The target is tRNA 2-thiouridine synthesizing protein A from Bacillales, or possibly one domain of it: MIEIQGQVKIDFVYDAGSASCGELIMNIYLKMKQLEVGQVMEVISYDLSAVEDVPSWCRMQGHTLLHSEQGGLLQTHFFIQKEMK

The starting binder is a 125-residue nanobody, numbered sequentially along its chain: QVQLVESGGGSVQAGGSLRLSCAASGYIDSIILFGWFRQAPGKEREGVAALLPRVSRAYYADSVKGRFTVSLDNAKNTVYLQMNSLKPEDTALYYCAAIDTNAFSLFREEDYAYWGQGTQVTVSA

Predicted structure:
């Protein structure tokens, strides 16, 4: 398996960089479609609005935001598990 | 274009250590993720470790977690795989690989655009 440092197994990584607002959400949406139910995507974002936008998107889509954390370069890592709907 | 060249393979006894090197050259600014794969005789090639240099994030297969460490020397554009507490089942041809896109499955071979030639690691009981 890939990584289990006291956390979830990560299947897919999207390094979004400074992508923001609609671009960020559209890209997460398109990439999440490629995952199977239960798989986890790590999204890495430097956009400050992602702290609000990504959790809101997860709730709207019915995906589970398992965890989020801020890195040493002020980026935020989101760990999103794909759900049925 | 990116070129990857592995080195540092060899033979060791179980419990020993080796450090593999992967020198990257060419248009290396395009690299987003470095990965290490291995292929044992008669087996499919499998992912071992990966490094996302931009945020210093490393990923490991369960079978090597705690024993292997991936790192990067930016000055030399060289990725290392430090392998400790080696076991006979670690015997394989080890490959360095790289991804130049910003979204990927960590250890799906099809997502890696660049591959090295491989370096042999043999661990005897």
């Amino acid at each position: 398996m890939i990584e289990i440092q006291g956390q979830v197994k990560i299947d897919f990584v999207y390094d979004a960089g400074s992508a923001s607002c609609g671009e960020l959400i559209m890209n997460i949406y398109l990439k999440m479609k490629q995952l199977e139910v239960g798989q986890v995507m790590e999204v890495i974002s430097y956009d400050l609005s992602a702290v609000e936008d990504v959790p809101s998107w997860c709730r709207m889509q019915g995906h589970t935001l398992l965890h989020s954390e801020q890195g040493g370069l002020l980026q935020t890592h989101f760990f999103i598990q794909k759900e049925m709907k | 274009q990116v070129q990857l060249v592995e080195s540092g393979g060899g033979s060791v006894q179980a419990g020993g250590s080796l450090r593999l090197s992967c020198a990257a050259s060419g248009y290396i600014d395009s690299i987003i993720l470095f990965g290490w794969f291995r292929q044992a005789p008669g087996k499919e090639r499998e992912g071992v470790a990966a490094l996302l240099p931009r945020v210093s994030r490393a990923y490991y297969a369960d079978s090597v977690k705690g024993r292997f460490t991936v790192s990067l020397d930016n000055a030399k554009n060289t990725v290392y795989l430090q392998m400790n507490s080696l076991k006979p089942e670690d015997t394989a041809l080890y490959y360095c690989a790289a991804i130049d896109t910003n979204a990927f499955s960590l250890f799906r071979e099809e997502d890696y655009a660049y591959w090295g030639q491989g370096t042999q690691v043999t661990v005897s009981a």

The site centers on the target's strand from Phe12 to Asp15. The nanobody's CDR3 pairs with this strand through backbone hydrogen bonds and reaches Lys31 on a nearby helix, while CDR2 lies against target residues including Glu42, Tyr46, Gln75 and His77. All structures and binding effects described here are computed, and none has been measured. Each mutant is compared with the parent sequence, meaning the best design so far, and all mutations are in the binder.

The first mutant carries p.Phe107Leu, at a CDR3 residue with no stable target contact. Predicted affinity falls sharply, and the complex can no longer be modelled with confidence. The contacts do not explain this, though the aromatic ring may support the loop's shape.

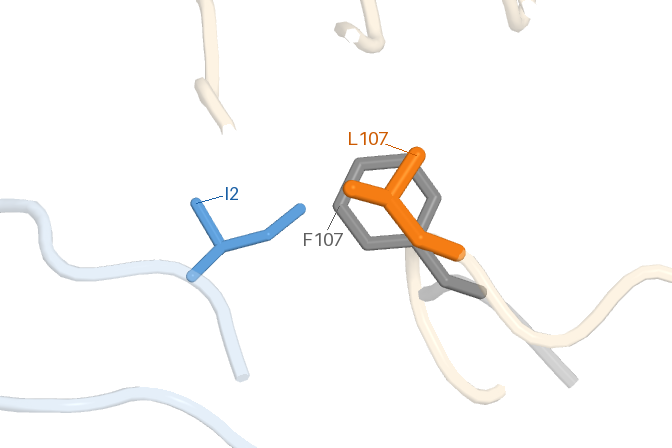
The site of p.Phe107Leu with target Ile2, showing the old side chain in gray, the new in orange and target residues in blue. Here and below, any dashes link polar atoms that lie close in one sampled model; some don't hold up in repeat predictions, and the text doesn't count them.

In CDR2, p.Val55Ile lengthens a side chain that rests on target Gln75 and His77. Computed binding is essentially unchanged, so the parent stays. Isoleucine lies against target Ile44 instead, apparently trading one contact surface for a comparable one.

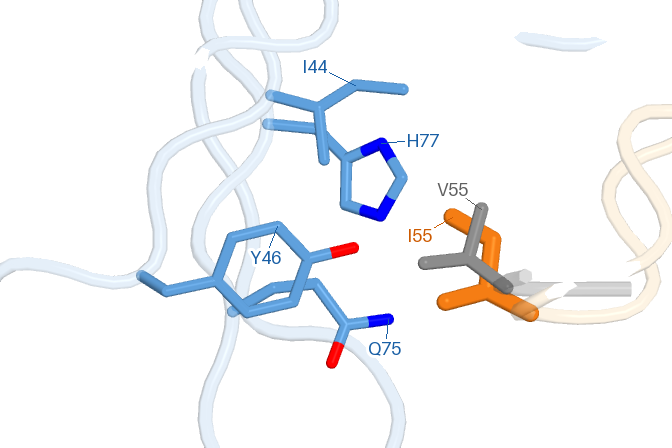
The p.Val55Ile mutation with target Ile44, Tyr46, Gln75 and His77.

The mutation p.Leu106Val shortens a CDR3 residue that contacts target Ile10 and Val13. This mutant is predicted to bind better and becomes the parent sequence. Valine only grazes Val13, but binder Ser105 gains a hydrogen bond to the backbone of target Asp11. A compact, β-branched residue may let the loop settle closer to the strand.

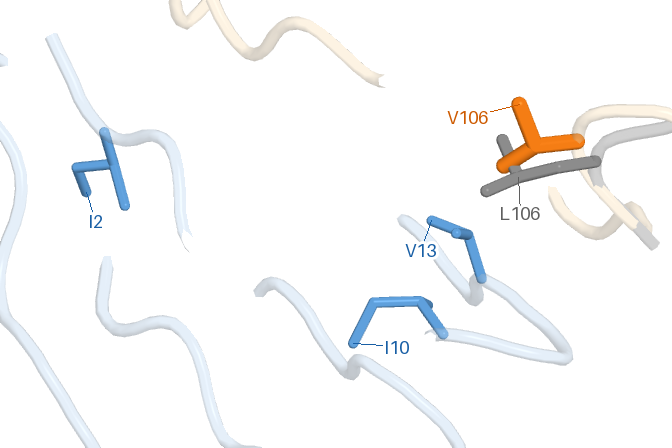
The p.Leu106Val mutation with target Ile2, Ile10 and Val13.

The next mutant combines p.Asp29Ser and p.Leu33Ala in CDR1 with p.Val55Ile and p.Ser56Gly in CDR2. Of the old residues, only Val55 consistently touches the target, now at Tyr46 and Gln75. Computed binding goes down, and the set is dropped. Ile55 meets target Ile44 and Leu73, while binder Ser105 loses its hydrogen bond. Because Ile55 was neutral earlier, the other mutations may be disturbing the loops, but none is tested alone.

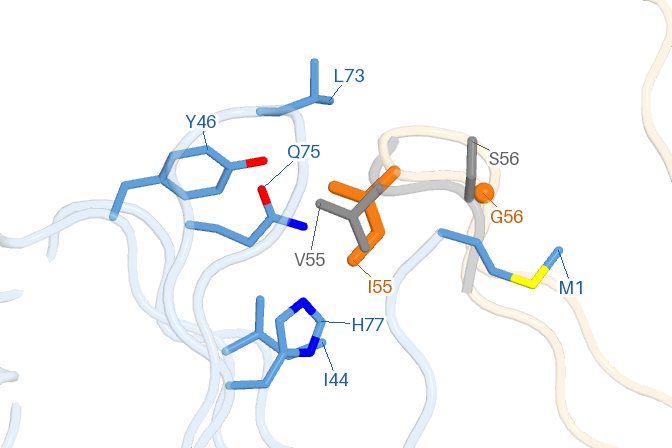
The p.Val55Ile and p.Ser56Gly mutations with target Met1, Ile44, Tyr46, Leu73, Gln75 and His77.

With p.Ser105Trp, a large aromatic residue replaces the CDR3 serine that bonds to the backbone of target Asp11. Predicted affinity rises, and the mutation is carried forward. Tryptophan nestles against target Asp11, Phe12, Gln34, Leu35 and Gln39, and binder Val106 now makes a backbone hydrogen bond with Asp11. The indole probably fills space between strand and helix that serine cannot reach, while the backbone pairing extends.

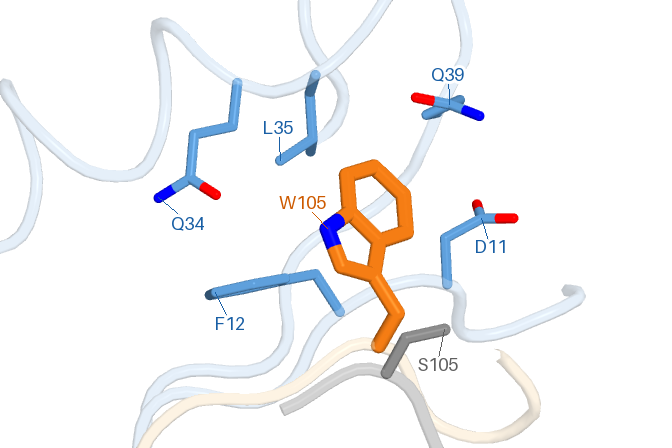
The p.Ser105Trp mutation with target Asp11, Phe12, Gln34, Leu35 and Gln39.

Next door, Phe104 both lies against target Val13 and pairs with its backbone. The p.Phe104Val mutant is predicted to bind worse and is set aside. Valine keeps the backbone bond but loses the packing, suggesting that it is too small to cover this nonpolar spot.

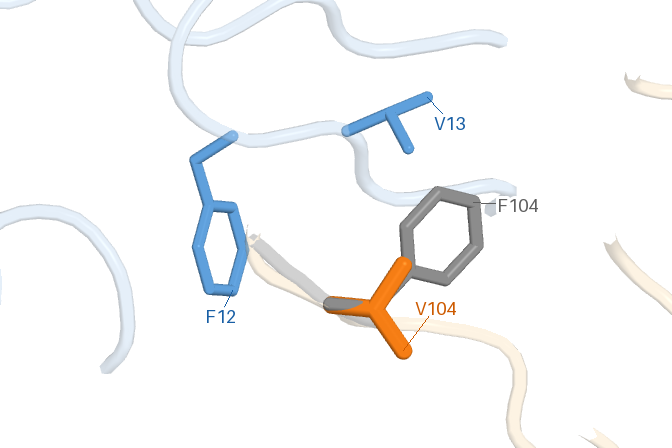
The p.Phe104Val mutation with target Phe12 and Val13.

The mutation p.Phe104Arg puts a long, positive side chain in the same place over target Val13. Computed binding drops steeply, and no reliable bound structure emerges. A charge is probably costly in these nonpolar surroundings, although there are no contacts to check this against.

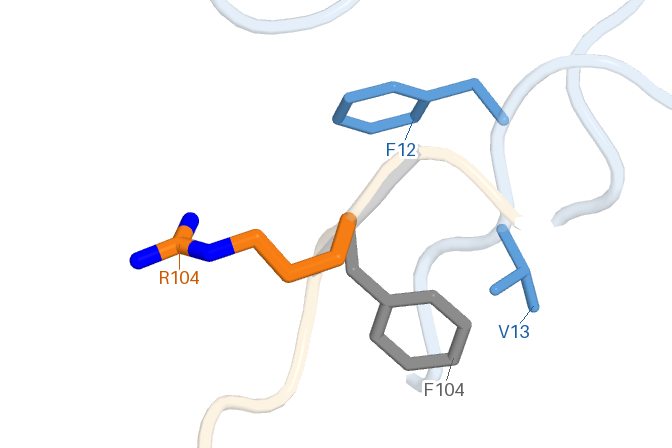
The p.Phe104Arg mutation with target Phe12 and Val13.

Another mutant joins p.Ile28Thr and p.Ile32Glu in CDR1 to p.Asp100Glu and p.Ala103Asp in CDR3. Ala103 sits against target Phe12, Tyr14 and Lys31, while the other three have no lasting target contact. Computed binding goes up, and all four enter the parent sequence. Asp103 keeps alanine's contacts and adds a salt bridge to Lys31. Glu32 touches target Asp15 despite their like charges, and Thr28 and Glu100 make no regular contact. The salt bridge is a tempting explanation, but this mutant cannot assign credit to any one change.

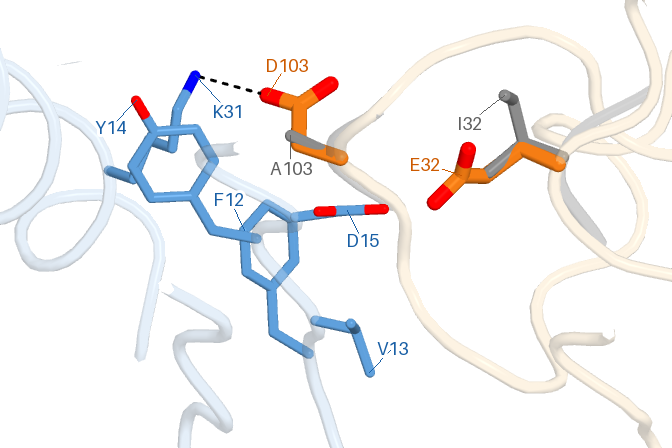
The p.Ala103Asp and p.Ile32Glu mutations with target Phe12, Val13, Tyr14, Asp15 and Lys31.

In this parent, p.Phe104Asp swaps the ring on target Val13 for a short acid. The mutant is predicted to bind far worse. Aspartate retains both contacts with Val13, but binder Asn102 loses its backbone pairing with target Asp15. Shielding a carboxylate from water is likely expensive here and may unsettle the loop.

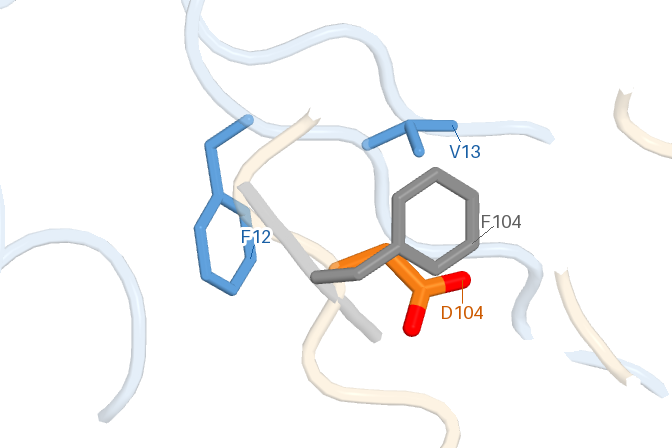
The p.Phe104Asp mutation with target Phe12 and Val13.

The mutation p.Phe104Leu exchanges that same ring on target Val13 for a branched hydrocarbon. Predicted affinity falls, so phenylalanine stays. Leucine preserves the packing and backbone bond, while contacts shift elsewhere, with binder Glu32 leaving target Asp15 and binder Val55 leaving target His77. Taken together, the substitutions suggest that this position needs the ring's size and flat shape as well as its hydrophobicity.

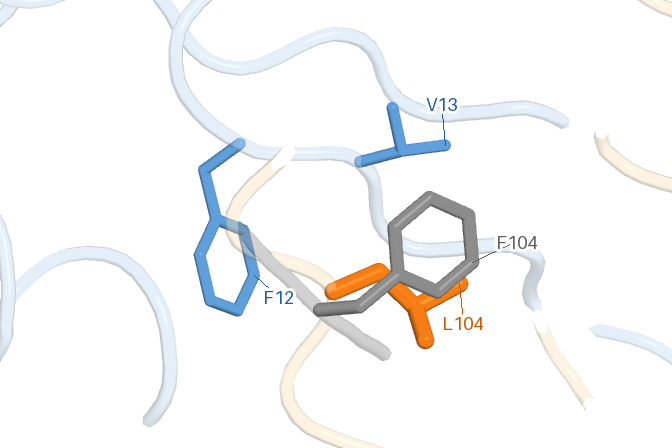
The p.Phe104Leu mutation with target Phe12 and Val13.

In CDR2, p.Arg54Ser removes a side chain that forms a salt bridge with target Asp15 and lies along Tyr46, to which it also hydrogen-bonds. Computed binding goes down, and the mutant is discarded. Serine merely brushes target Asp15, Tyr46 and Gln75. New bonds from binder Arg57 to target Glu69 and His77 apparently cannot make up for the lost contact.

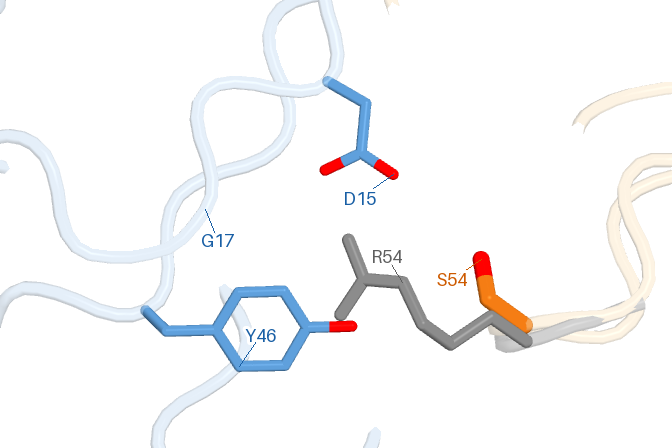
The p.Arg54Ser mutation with target Asp15, Gly17 and Tyr46.

The mutation p.Asp103Pro replaces the CDR3 residue that touches target Phe12 and Tyr14 and pairs with Lys31. The result is a fall in predicted affinity. Proline gives up all three partners and only skims target Val13. Its rigid ring and lack of a backbone NH probably suit this strand-pairing segment poorly.

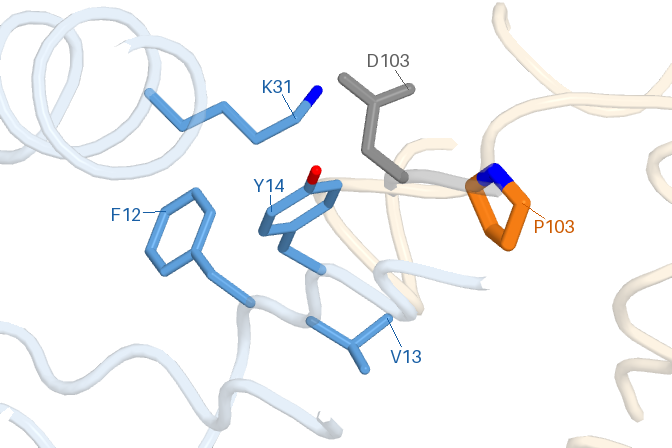
The p.Asp103Pro mutation with target Phe12, Val13, Tyr14 and Lys31.

With p.Arg54Leu, a nonpolar residue replaces the arginine that engages target Asp15 and Tyr46. Computed binding holds about level, and the parent is retained. Leucine finds a different partner in target Leu73. The salt bridge therefore appears replaceable, provided the side chain is large enough to make another contact, which serine is not.

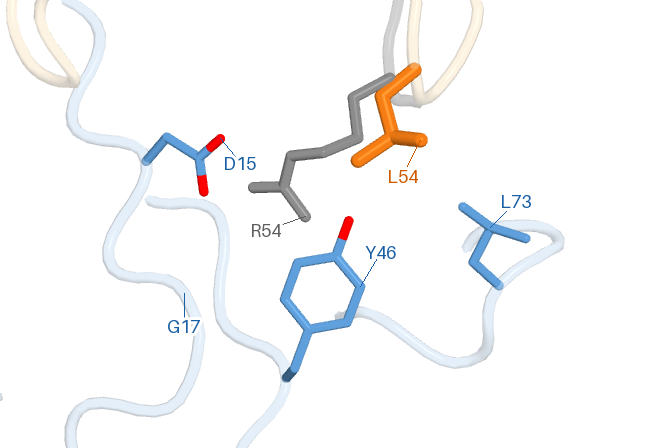
The p.Arg54Leu mutation with target Asp15, Gly17, Tyr46 and Leu73.

A further mutant combines p.Glu32Asp in CDR1 with p.Leu52His, p.Val55Tyr and p.Arg57Glu in CDR2. In the parent, Glu32 touches target Asp15, Leu52 grazes Ile44, Val55 rests on Ile44, Gln75 and His77, and Arg57 forms a salt bridge with Glu42. The combination is predicted to bind worse and is not kept. Asp32 loses contact and His52 touches only lightly. Tyr55 spreads across the surface and hydrogen-bonds to target Asp15, while binder Arg54 loses its salt bridge there. Glu57 bonds to target His77 but sits near the like charge of Glu42. Repulsion and the lost salt bridges are plausible causes, though the mutations cannot be judged separately.

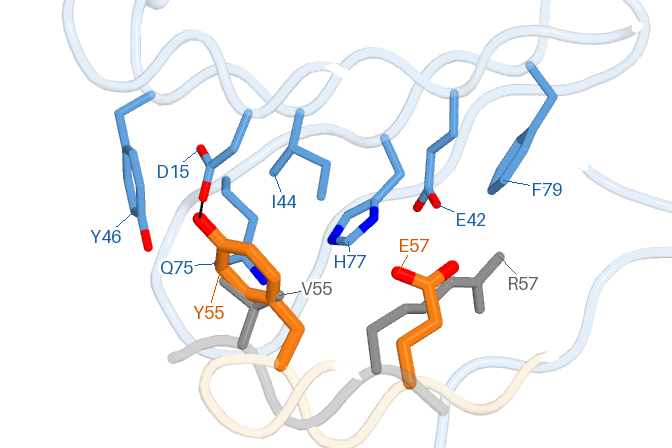
The p.Val55Tyr and p.Arg57Glu mutations with target Asp15, Glu42, Ile44, Tyr46, Gln75, His77 and Phe79.

Back in CDR3, p.Val106Arg alters the residue whose backbone pairs with target Asp11. Predicted affinity falls, and valine stays. Arginine keeps the backbone bond but forms no salt bridge with Asp11. The contacts offer no clear cause, although valine's advantage over both leucine and arginine suggests that a short, strand-favoring residue fits best.

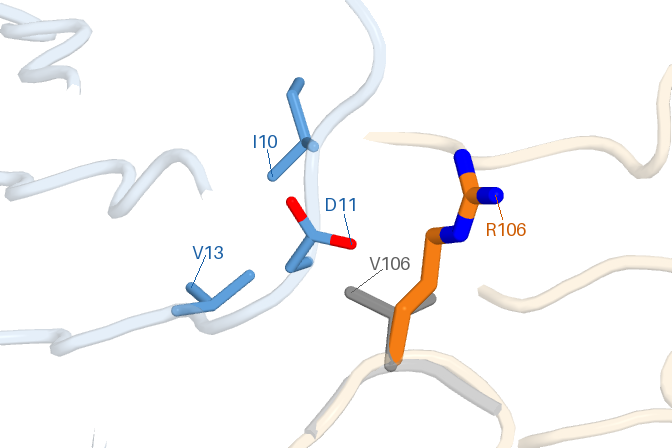
The p.Val106Arg mutation with target Ile10, Asp11 and Val13.

The mutation p.Asp103Asn removes the charge, but keeps the size, of the residue lying against target Phe12, Tyr14 and Lys31. Computed binding hardly moves, and the parent stands. Asparagine touches all three without a salt bridge. Fit thus seems to matter more than charge here, and the salt bridge is unlikely to explain the earlier gain from the group of mutations that introduced Asp103.

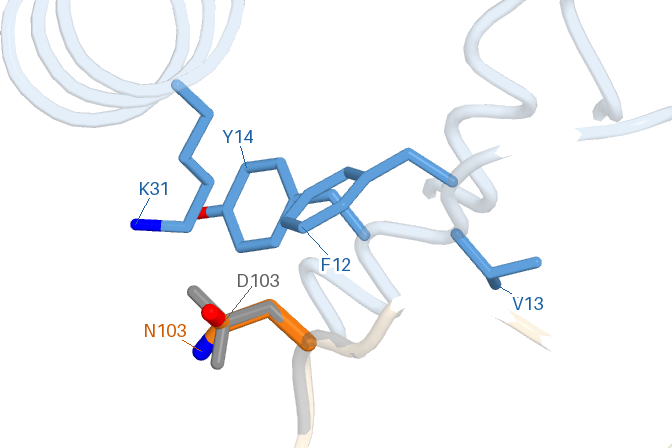
The p.Asp103Asn mutation with target Phe12, Val13, Tyr14 and Lys31.

The best design overall carries p.Ile28Thr, p.Ile32Glu, p.Asp100Glu, p.Ala103Asp, p.Ser105Trp and p.Leu106Val. It has a confidently modelled interface and is predicted to bind far better than the starting nanobody.

Its sequence is: QVQLVESGGGSVQAGGSLRLSCAASGYTDSIELFGWFRQAPGKEREGVAALLPRVSRAYYADSVKGRFTVSLDNAKNTVYLQMNSLKPEDTALYYCAAIETNDFWVFREEDYAYWGQGTQVTVSA

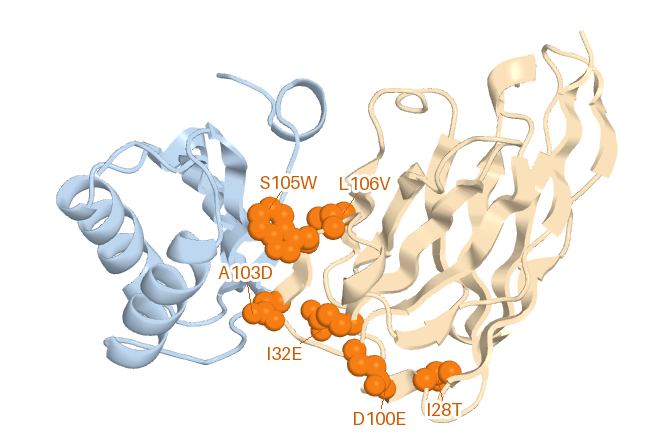
The whole final complex, with the target pale blue, the binder pale orange and side chains that differ from the start as orange spheres.

For this target, the predictions favor a CDR3 whose residues 102, 104 and 106 pair with the backbone of target Asp15, Val13 and Asp11. Along that segment, they favor aspartate or asparagine at 103, phenylalanine at 104 over target Val13, tryptophan at 105 between strand and helix, and compact valine at 106. Phe107 is worth keeping despite its lack of direct contact. In CDR2, position 54 needs a substantial side chain such as arginine or leucine, and 55 accepts valine or isoleucine. Arg57 and Tyr59 engage target Glu42, though neither is tested alone. The predictions argue most strongly against a charge at 104 or leucine at 107, and also against smaller nonpolar residues at 104, proline at 103, long side chains at 106 and serine at 54.